Student: A phenylalanine sits in a target loop, amid a run of alternating aspartates and hydrophobic residues. That loop and a nearby helix form much of the site on this nucleotidyltransferase from Bacteroidetes bacterium 4572_114, and our binder is a 65-residue minibinder.

Target: MIFKLLDKVVFGLNDKGIKYMLSGSVALNAYTVPRMTLDIDFIVRKSSEFRELEFARRRKMKIGNIETWIVSPEDLIISKIEWIQLYQSPKQIEDIKKLLEYTPLNVAYVNEWCKKLRLKTFELL

Starting binder: QEELSEEERAVLVNIAKNMIESGRKNGILPIDDEEAKELLEKARSMKTFDEFMDWLVENILAPQQ

Predicted starting complex, target first:
Amino acid sequence: MIFKLLDKVVFGLNDKGIKYMLSGSVALNAYTVPRMTLDIDFIVRKSSEFRELEFARRRKMKIGNIETWIVSPEDLIISKIEWIQLYQSPKQIEDIKKLLEYTPLNVAYVNEWCKKLRLKTFELL
Amino acid sequence: QEELSEEERAVLVNIAKNMIESGRKNGILPIDDEEAKELLEKARSMKTFDEFMDWLVENILAPQQ
């Protein structure tokens, strides 16, 4: 049922020429070992230099049989590092570690942008 | 066009909710708490998928473009 609705929403966005990318738990599942989620996060517009680059770096990938646009693993890690600045949630830290373990990614890019954005990386990189 | 089930509606409303929250957080969707509540109530009132998509594009996504 969720995949059927995801497919319909993706088709509708494509049909109307609206650019998007999937993020959050659904993007994490695409790069790591999948787990159940009911949250489907679509990002359709960005408002900063970094966020424009994030959108430009989105990847075309399949979720099940559905061809979608998904946030890059580098940018997903950067977003999770932003989330943990105030509180280093064990769950978020585990997600970052799984991304680093299960998918090839440009760690130098992640470090460079974390430095530019003045984000603490908590020695996770 | 078939009416949405309660389960289908809940999934679509959650998608709209996440889009509203993202747009507000990013400063792209400049609405207040009352306006956000009104949008979500509208999302819950959609009877078909095509109604939902048309509403979503016009009211949530177009302002973010």
């Amino acid at each position: 049922m969720i995949f059927k609705l995801l497919d319909k929403v993706v088709f509708g966005l494509n049909d109307k020429g609206i650019k998007y990318m999937l993020s959050g738990s659904v993007a994490l599942n695409a790069y790591t070992v999948p787990r159940m989620t009911l949250d489907i996060d679509f990002i359709v517009r960005k408002s900063s230099e970094f966020r424009e680059l994030e959108f430009a770096r989105r990847r075309k990938m399949k979720i099940g049989n559905i061809e979608t646009w998904i946030v890059s693993p580098e940018d997903l890690i950067i977003s999770k590092i932003e989330w943990i600045q105030l509180y280093q949630s064990p769950k978020q830290i585990e997600d970052i570690k799984k991304l680093l373990e299960y998918t090839p990614l440009n760690v130098a890019y992640v470090n460079e942008w974390c430095k530019k954005l003045r984000l603490k990386t908590f020695e996770l990189l | 066009q078939e009416e949405l089930s309660e389960e289908e509606r809940a999934v679509l409303v959650n998608i709209a909710k996440n889009m509203i929250e993202s747009g507000r957080k990013n400063g792209i969707l400049p609405i207040d708490d009352e306006e956000a509540k009104e949008l979500l109530e509208k999302a819950r009132s959609m009877k078909t998928f095509d109604e939902f998509m048309d509403w979503l594009v016009e009211n949530i996504l177009a302002p973010q473009q």

How does the binder meet that phenylalanine, Phe42?

Tutor: Through Ile15 and Met19 on its first helix, while its third helix lies against target Val9, Gly12 and Ile18. Every structure and every change in binding here is a prediction, not a measurement. Each design is compared with the parent sequence, the best one so far.

Student: What does Leu61Arg do?

Tutor: Computed binding goes down sharply. In the binder's third helix, Leu61 packs against target Ile18 and Val44, whereas arginine only grazes Val44. A charged side chain probably suits this hydrophobic patch poorly.

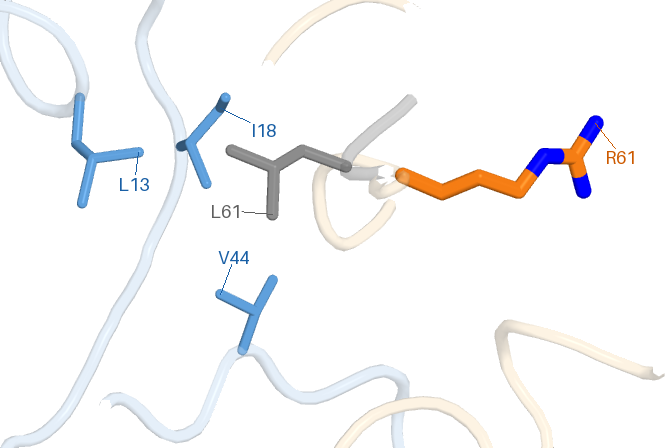
Leu61Arg near target Leu13, Ile18 and Val44, with the old side chain gray, the new one orange and target residues blue. Only one of the repeated predictions is pictured each time, with dashes for its possible hydrogen bonds; the text counts only contacts that most of the models share.

Student: And Asn26Tyr?

Tutor: It is strongly disfavored by the calculation. Asn26, in the binder's first helix, makes a backbone hydrogen bond to target Ser47. The tyrosine design cannot be placed reliably, so a ring too bulky for this spot is only a guess.

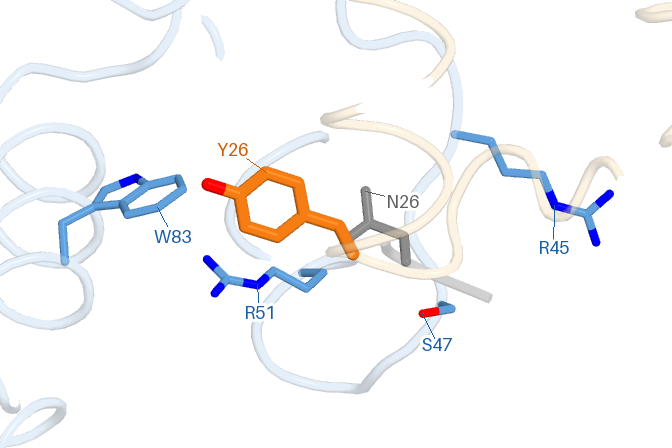
Asn26Tyr, laid onto the parent's pose, near target Arg45, Ser47, Arg51 and Trp83.

Student: How about Leu61Met + Gln65Ala?

Tutor: The pair underperforms badly in silico. Methionine keeps leucine's contacts and adds target Leu13, but alanine at the binder's tail loses glutamine's backbone hydrogen bond to target Arg45. The first helix also loses contacts with target Asp39, Asp41 and Phe42. Neither substitution can be blamed alone.

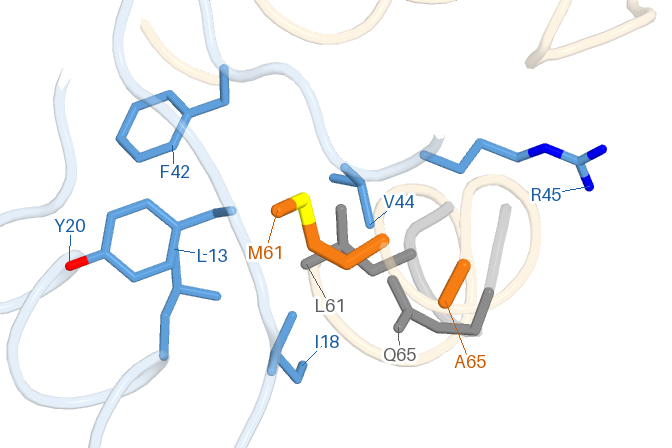
Leu61Met + Gln65Ala near target Leu13, Ile18, Val44 and Arg45.

Student: What happens with Glu8Phe + Phe49His?

Tutor: It is computed to be highly unfavorable. In the first helix, Phe8 touches target Met1 and Leu5 as glutamate does. In the third, His49 keeps the packing on target Lys8 and Val9 and adds a hydrogen bond to the Lys8 backbone. These contacts hardly explain the drop, though binder Asn18 loses its bond to the target Ile40 backbone.

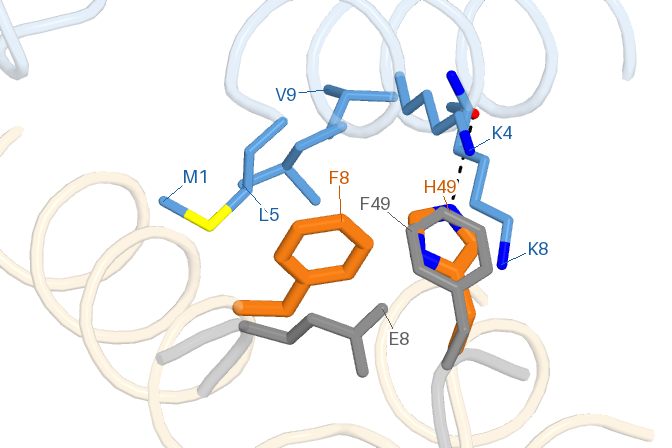
Glu8Phe + Phe49His near target Met1, Leu5, Lys8 and Val9.

Student: And Asn14Tyr + Leu61Trp?

Tutor: Computed binding goes down. Tryptophan extends leucine's reach to target Leu13, Tyr20 and Phe42. In the first helix, tyrosine gains target Ile2 but gives up asparagine's hydrogen bond to target Asp39, and binder Asn18 loses its bond to target Asp41. Those polar losses may outweigh the extra packing.

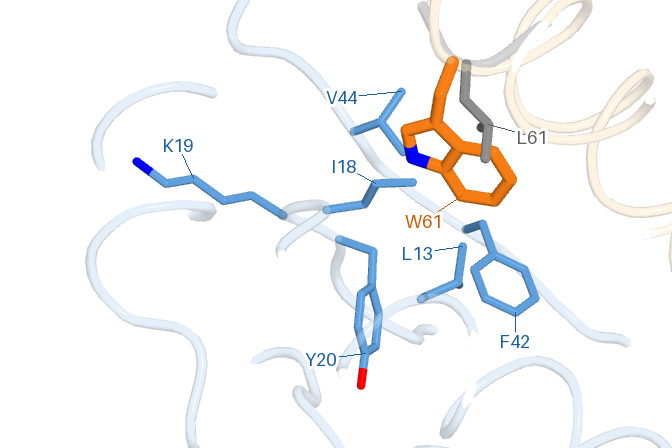
Leu61Trp near target Leu13, Ile18, Tyr20, Phe42 and Val44.

Student: What about Phe49Tyr + Gln65Ser?

Tutor: This design is disfavored by the calculation. Tyrosine hydrogen-bonds to the backbone of target Lys8 and Val9 but stops packing on Val9, and serine loses the tail's bond to target Arg45. Either loss could be responsible.

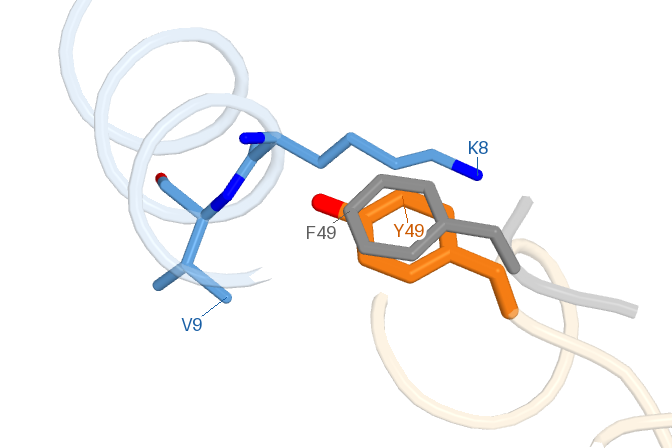
Phe49Tyr near target Lys8 and Val9.

Student: What does Ile15Tyr do?

Tutor: It underperforms in silico. Tyrosine keeps isoleucine's packing on target Ile40 and Phe42, adds Val9 and hydrogen-bonds to the Ile2 backbone. The added contacts don't explain the result; perhaps a large ring with a polar tip fits this hydrophobic spot less well.

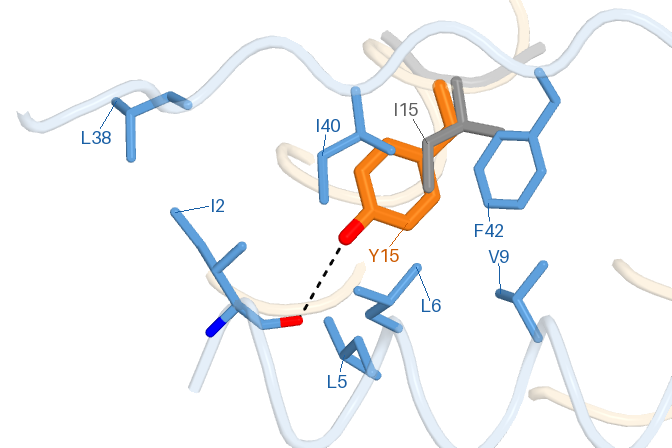
Ile15Tyr near target Ile2, Val9, Ile40 and Phe42.

Student: How does Ser22Arg + Asn26Asp fare?

Tutor: Computed binding goes up, and this becomes the parent sequence. Ser22, in the first helix, only brushes target Ile43, while arginine packs against it and forms a salt bridge with target Asp41. Asp26 trades the backbone bond to target Ser47 for a salt bridge with target Arg51. That may offset the like charges of binder Arg22 and target Arg51 lying close together, but the credit belongs to the pair.

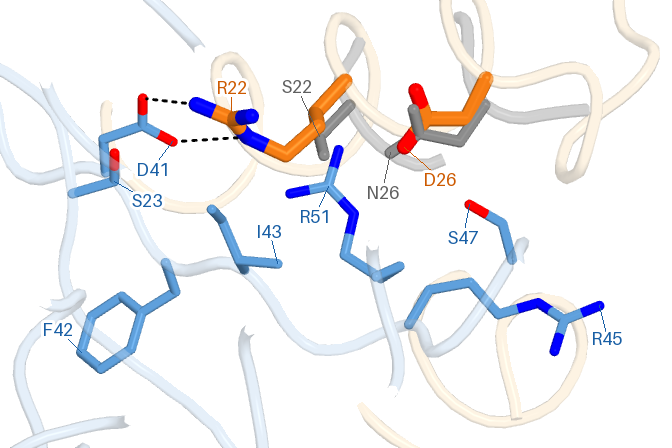
Ser22Arg + Asn26Asp near target Asp41, Ile43, Ser47 and Arg51.

Student: What about Arg22Tyr + Asp54Glu?

Tutor: Computed binding is essentially unchanged, so the parent stays. Tyrosine packs on target Asp41 and Ile43, losing both the salt bridge and the nearby like charge, which may cancel out. In the third helix, Asp54 by now scarcely reaches target Lys16, and glutamate finds no lasting partner.

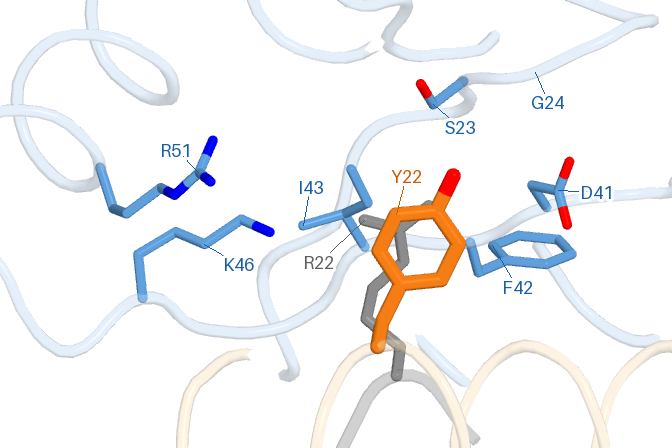
Arg22Tyr near target Asp41, Ile43 and Arg51.

Student: And Arg22His?

Tutor: It performs about as well as the parent in silico and is not kept. Histidine packs on target Asp41 and Ile43 and replaces the salt bridge with a hydrogen bond to Asp41. Arginine, tyrosine and histidine all cover Ile43, which suggests that reach matters more here than charge.

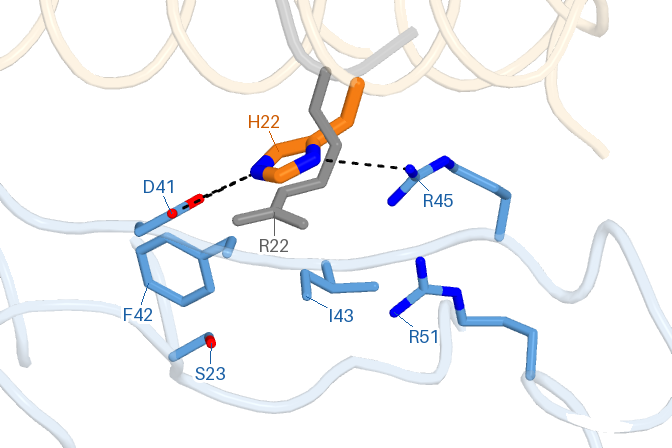
Arg22His near target Asp41, Ile43 and Arg51.

Student: What happens with Asn14Gly + Ile15Ala?

Tutor: It is computed to be unfavorable. Glycine loses the hydrogen bond that Asn14 now makes to the target Ile40 backbone, and alanine only skims target Ile40 and Phe42. Binder Asn18 also loses its bonds to target Asp39 and Ile40. Both substitutions plausibly loosen the hold on this loop, and glycine may destabilize the helix.

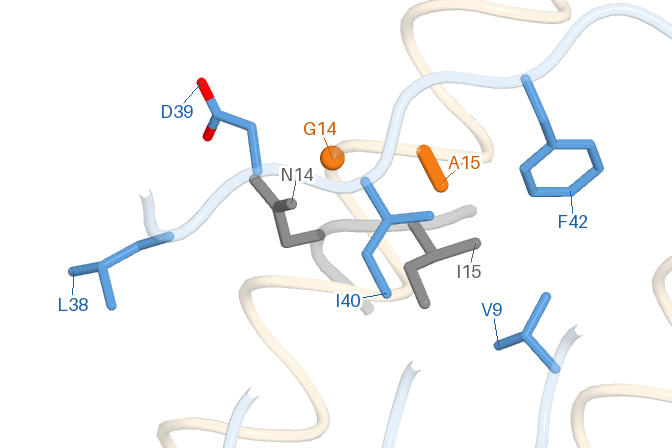
Asn14Gly + Ile15Ala near target Asp39, Ile40 and Phe42.

Student: How about Met53Phe?

Tutor: It outperforms the parent in silico and takes its place. In the third helix, methionine packs on target Val9 and Gly12, while phenylalanine packs on Gly12 and Leu13. Glycine has no side chain, so it probably leaves a flat patch on the target helix that a rigid ring covers well.

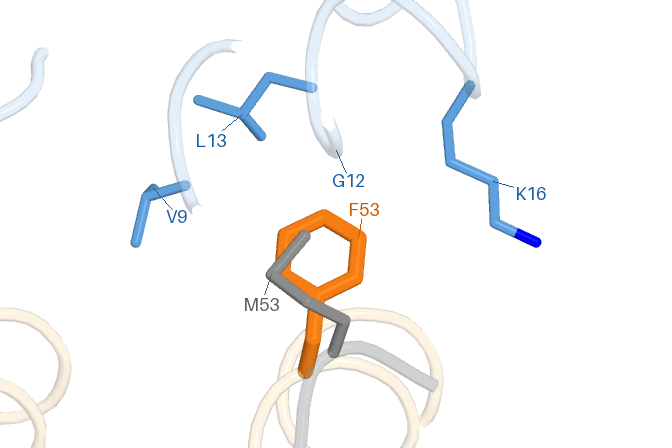
Met53Phe near target Val9, Gly12, Leu13 and Lys16.

Student: And Met19Phe + Glu21Asp?

Tutor: The calculation has no real preference, so the parent stands. Phe19 keeps methionine's contact with target Phe42 and adds Val44, but binder Leu61 loses Val44, so this may be merely an exchange. Neither acid at binder position 21 holds on to the target.

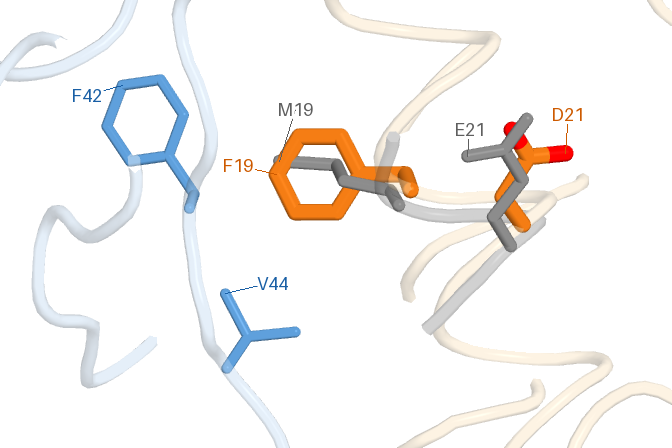
Met19Phe + Glu21Asp with target Phe42 and Val44.

Student: What does Ile15Ala + Leu56Phe do?

Tutor: Computed binding goes down. From the third helix, Phe56 reaches target Phe42, which leucine does not. Alanine, however, loses Phe42 and keeps only a light touch on target Ile40, and binder Asn14 and Asn18 lose their hydrogen bonds to that loop. The new ring apparently cannot compensate.

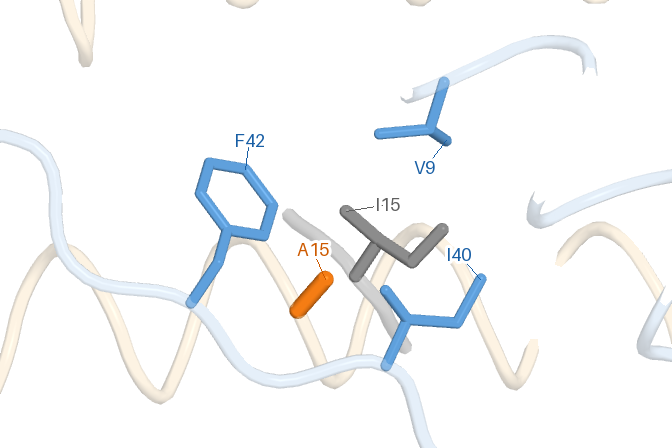
Ile15Ala near target Val9, Ile40 and Phe42.

Student: What about Val11Ile?

Tutor: It is computed to be roughly neutral and is not carried forward. In the first helix, isoleucine keeps valine's contact with target Leu5 and adds Ile2, while binder Asn14 loses its bond to the target Ile40 backbone. Gain and loss may balance.

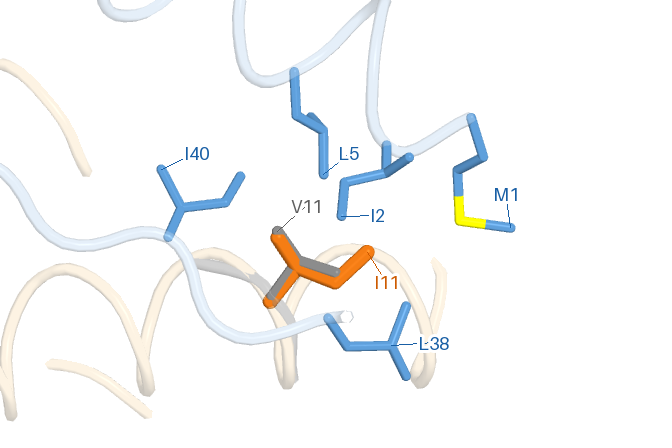
Val11Ile near target Ile2, Leu5 and Ile40.

Student: And Ile15Ala by itself?

Tutor: It is disfavored by the calculation. Packing on target Phe42 disappears and that on Ile40 nearly does, although binder Val11 picks up Ile40. Binder Asn14 and Asn18 again lose their bonds to the loop, so Ile15 seems to seat the helix where they can form. This substitution could account for the drop in both earlier designs containing it.

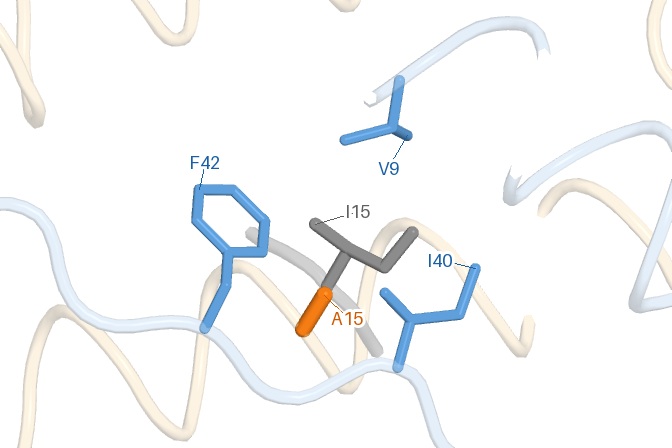
Ile15Ala with target Val9, Ile40 and Phe42.

Student: How does Val11Ile + Gly23Glu fare?

Tutor: Computed binding holds about level, and the parent stays. Ile11 again adds target Ile2 as binder Asn14 loses its bond to target Ile40. Glu23, in the first helix, rests against target Arg45, which glycine does not reach, but forms no salt bridge with it.

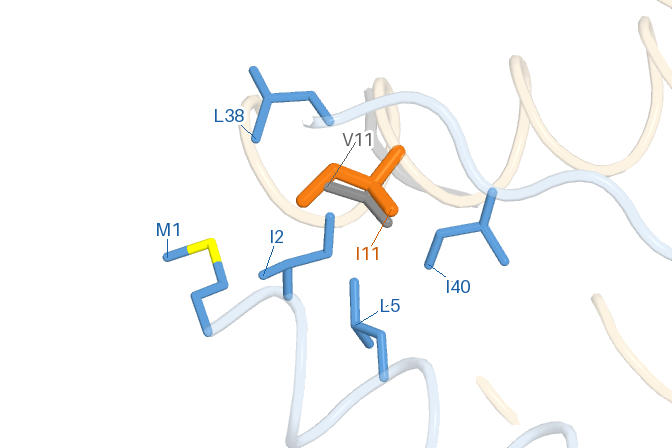
Val11Ile with target Met1, Ile2 and Leu5.

Student: Which design comes out best overall?

Tutor: The one carrying Ser22Arg + Asn26Asp + Met53Phe. It outperforms the starting binder in silico, and its interface is predicted with confidence. In that model, binder Asp26 hydrogen-bonds to target Ser47 instead of pairing with Arg51, so that salt bridge is uncertain.

Final binder: QEELSEEERAVLVNIAKNMIERGRKDGILPIDDEEAKELLEKARSMKTFDEFFDWLVENILAPQQ

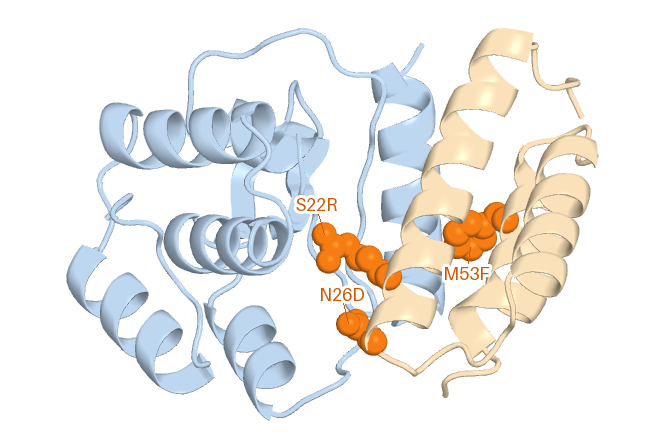
The final complex, with the target pale blue, the binder pale orange and side chains that differ from the start as orange spheres.

Student: So what does this target want from a binder?

Tutor: The predictions favor hydrophobic anchors at binder positions 15, 53 and 61: isoleucine on target Ile40 and Phe42, phenylalanine over target Gly12 and Leu13, and leucine on target Ile18 and Val44. They also favor keeping binder Phe49 on target Lys8 and Val9, though it changes only in paired substitutions.

Along the target loop, the preferred model has binder Asn14 and Asn18 hydrogen-bonding to target Asp39 and the Ile40 backbone. Binder position 22 suits a side chain that reaches target Asp41 and Ile43, alongside a small polar residue such as aspartate at 26. Binder positions 11 and 19 appear to tolerate somewhat larger hydrophobic residues.

The calculation argues against alanine or tyrosine at binder position 15, tyrosine at 26 and arginine at 61. Extra contacts alone do not promise better predicted binding, especially when they come at the cost of hydrogen bonds to the loop.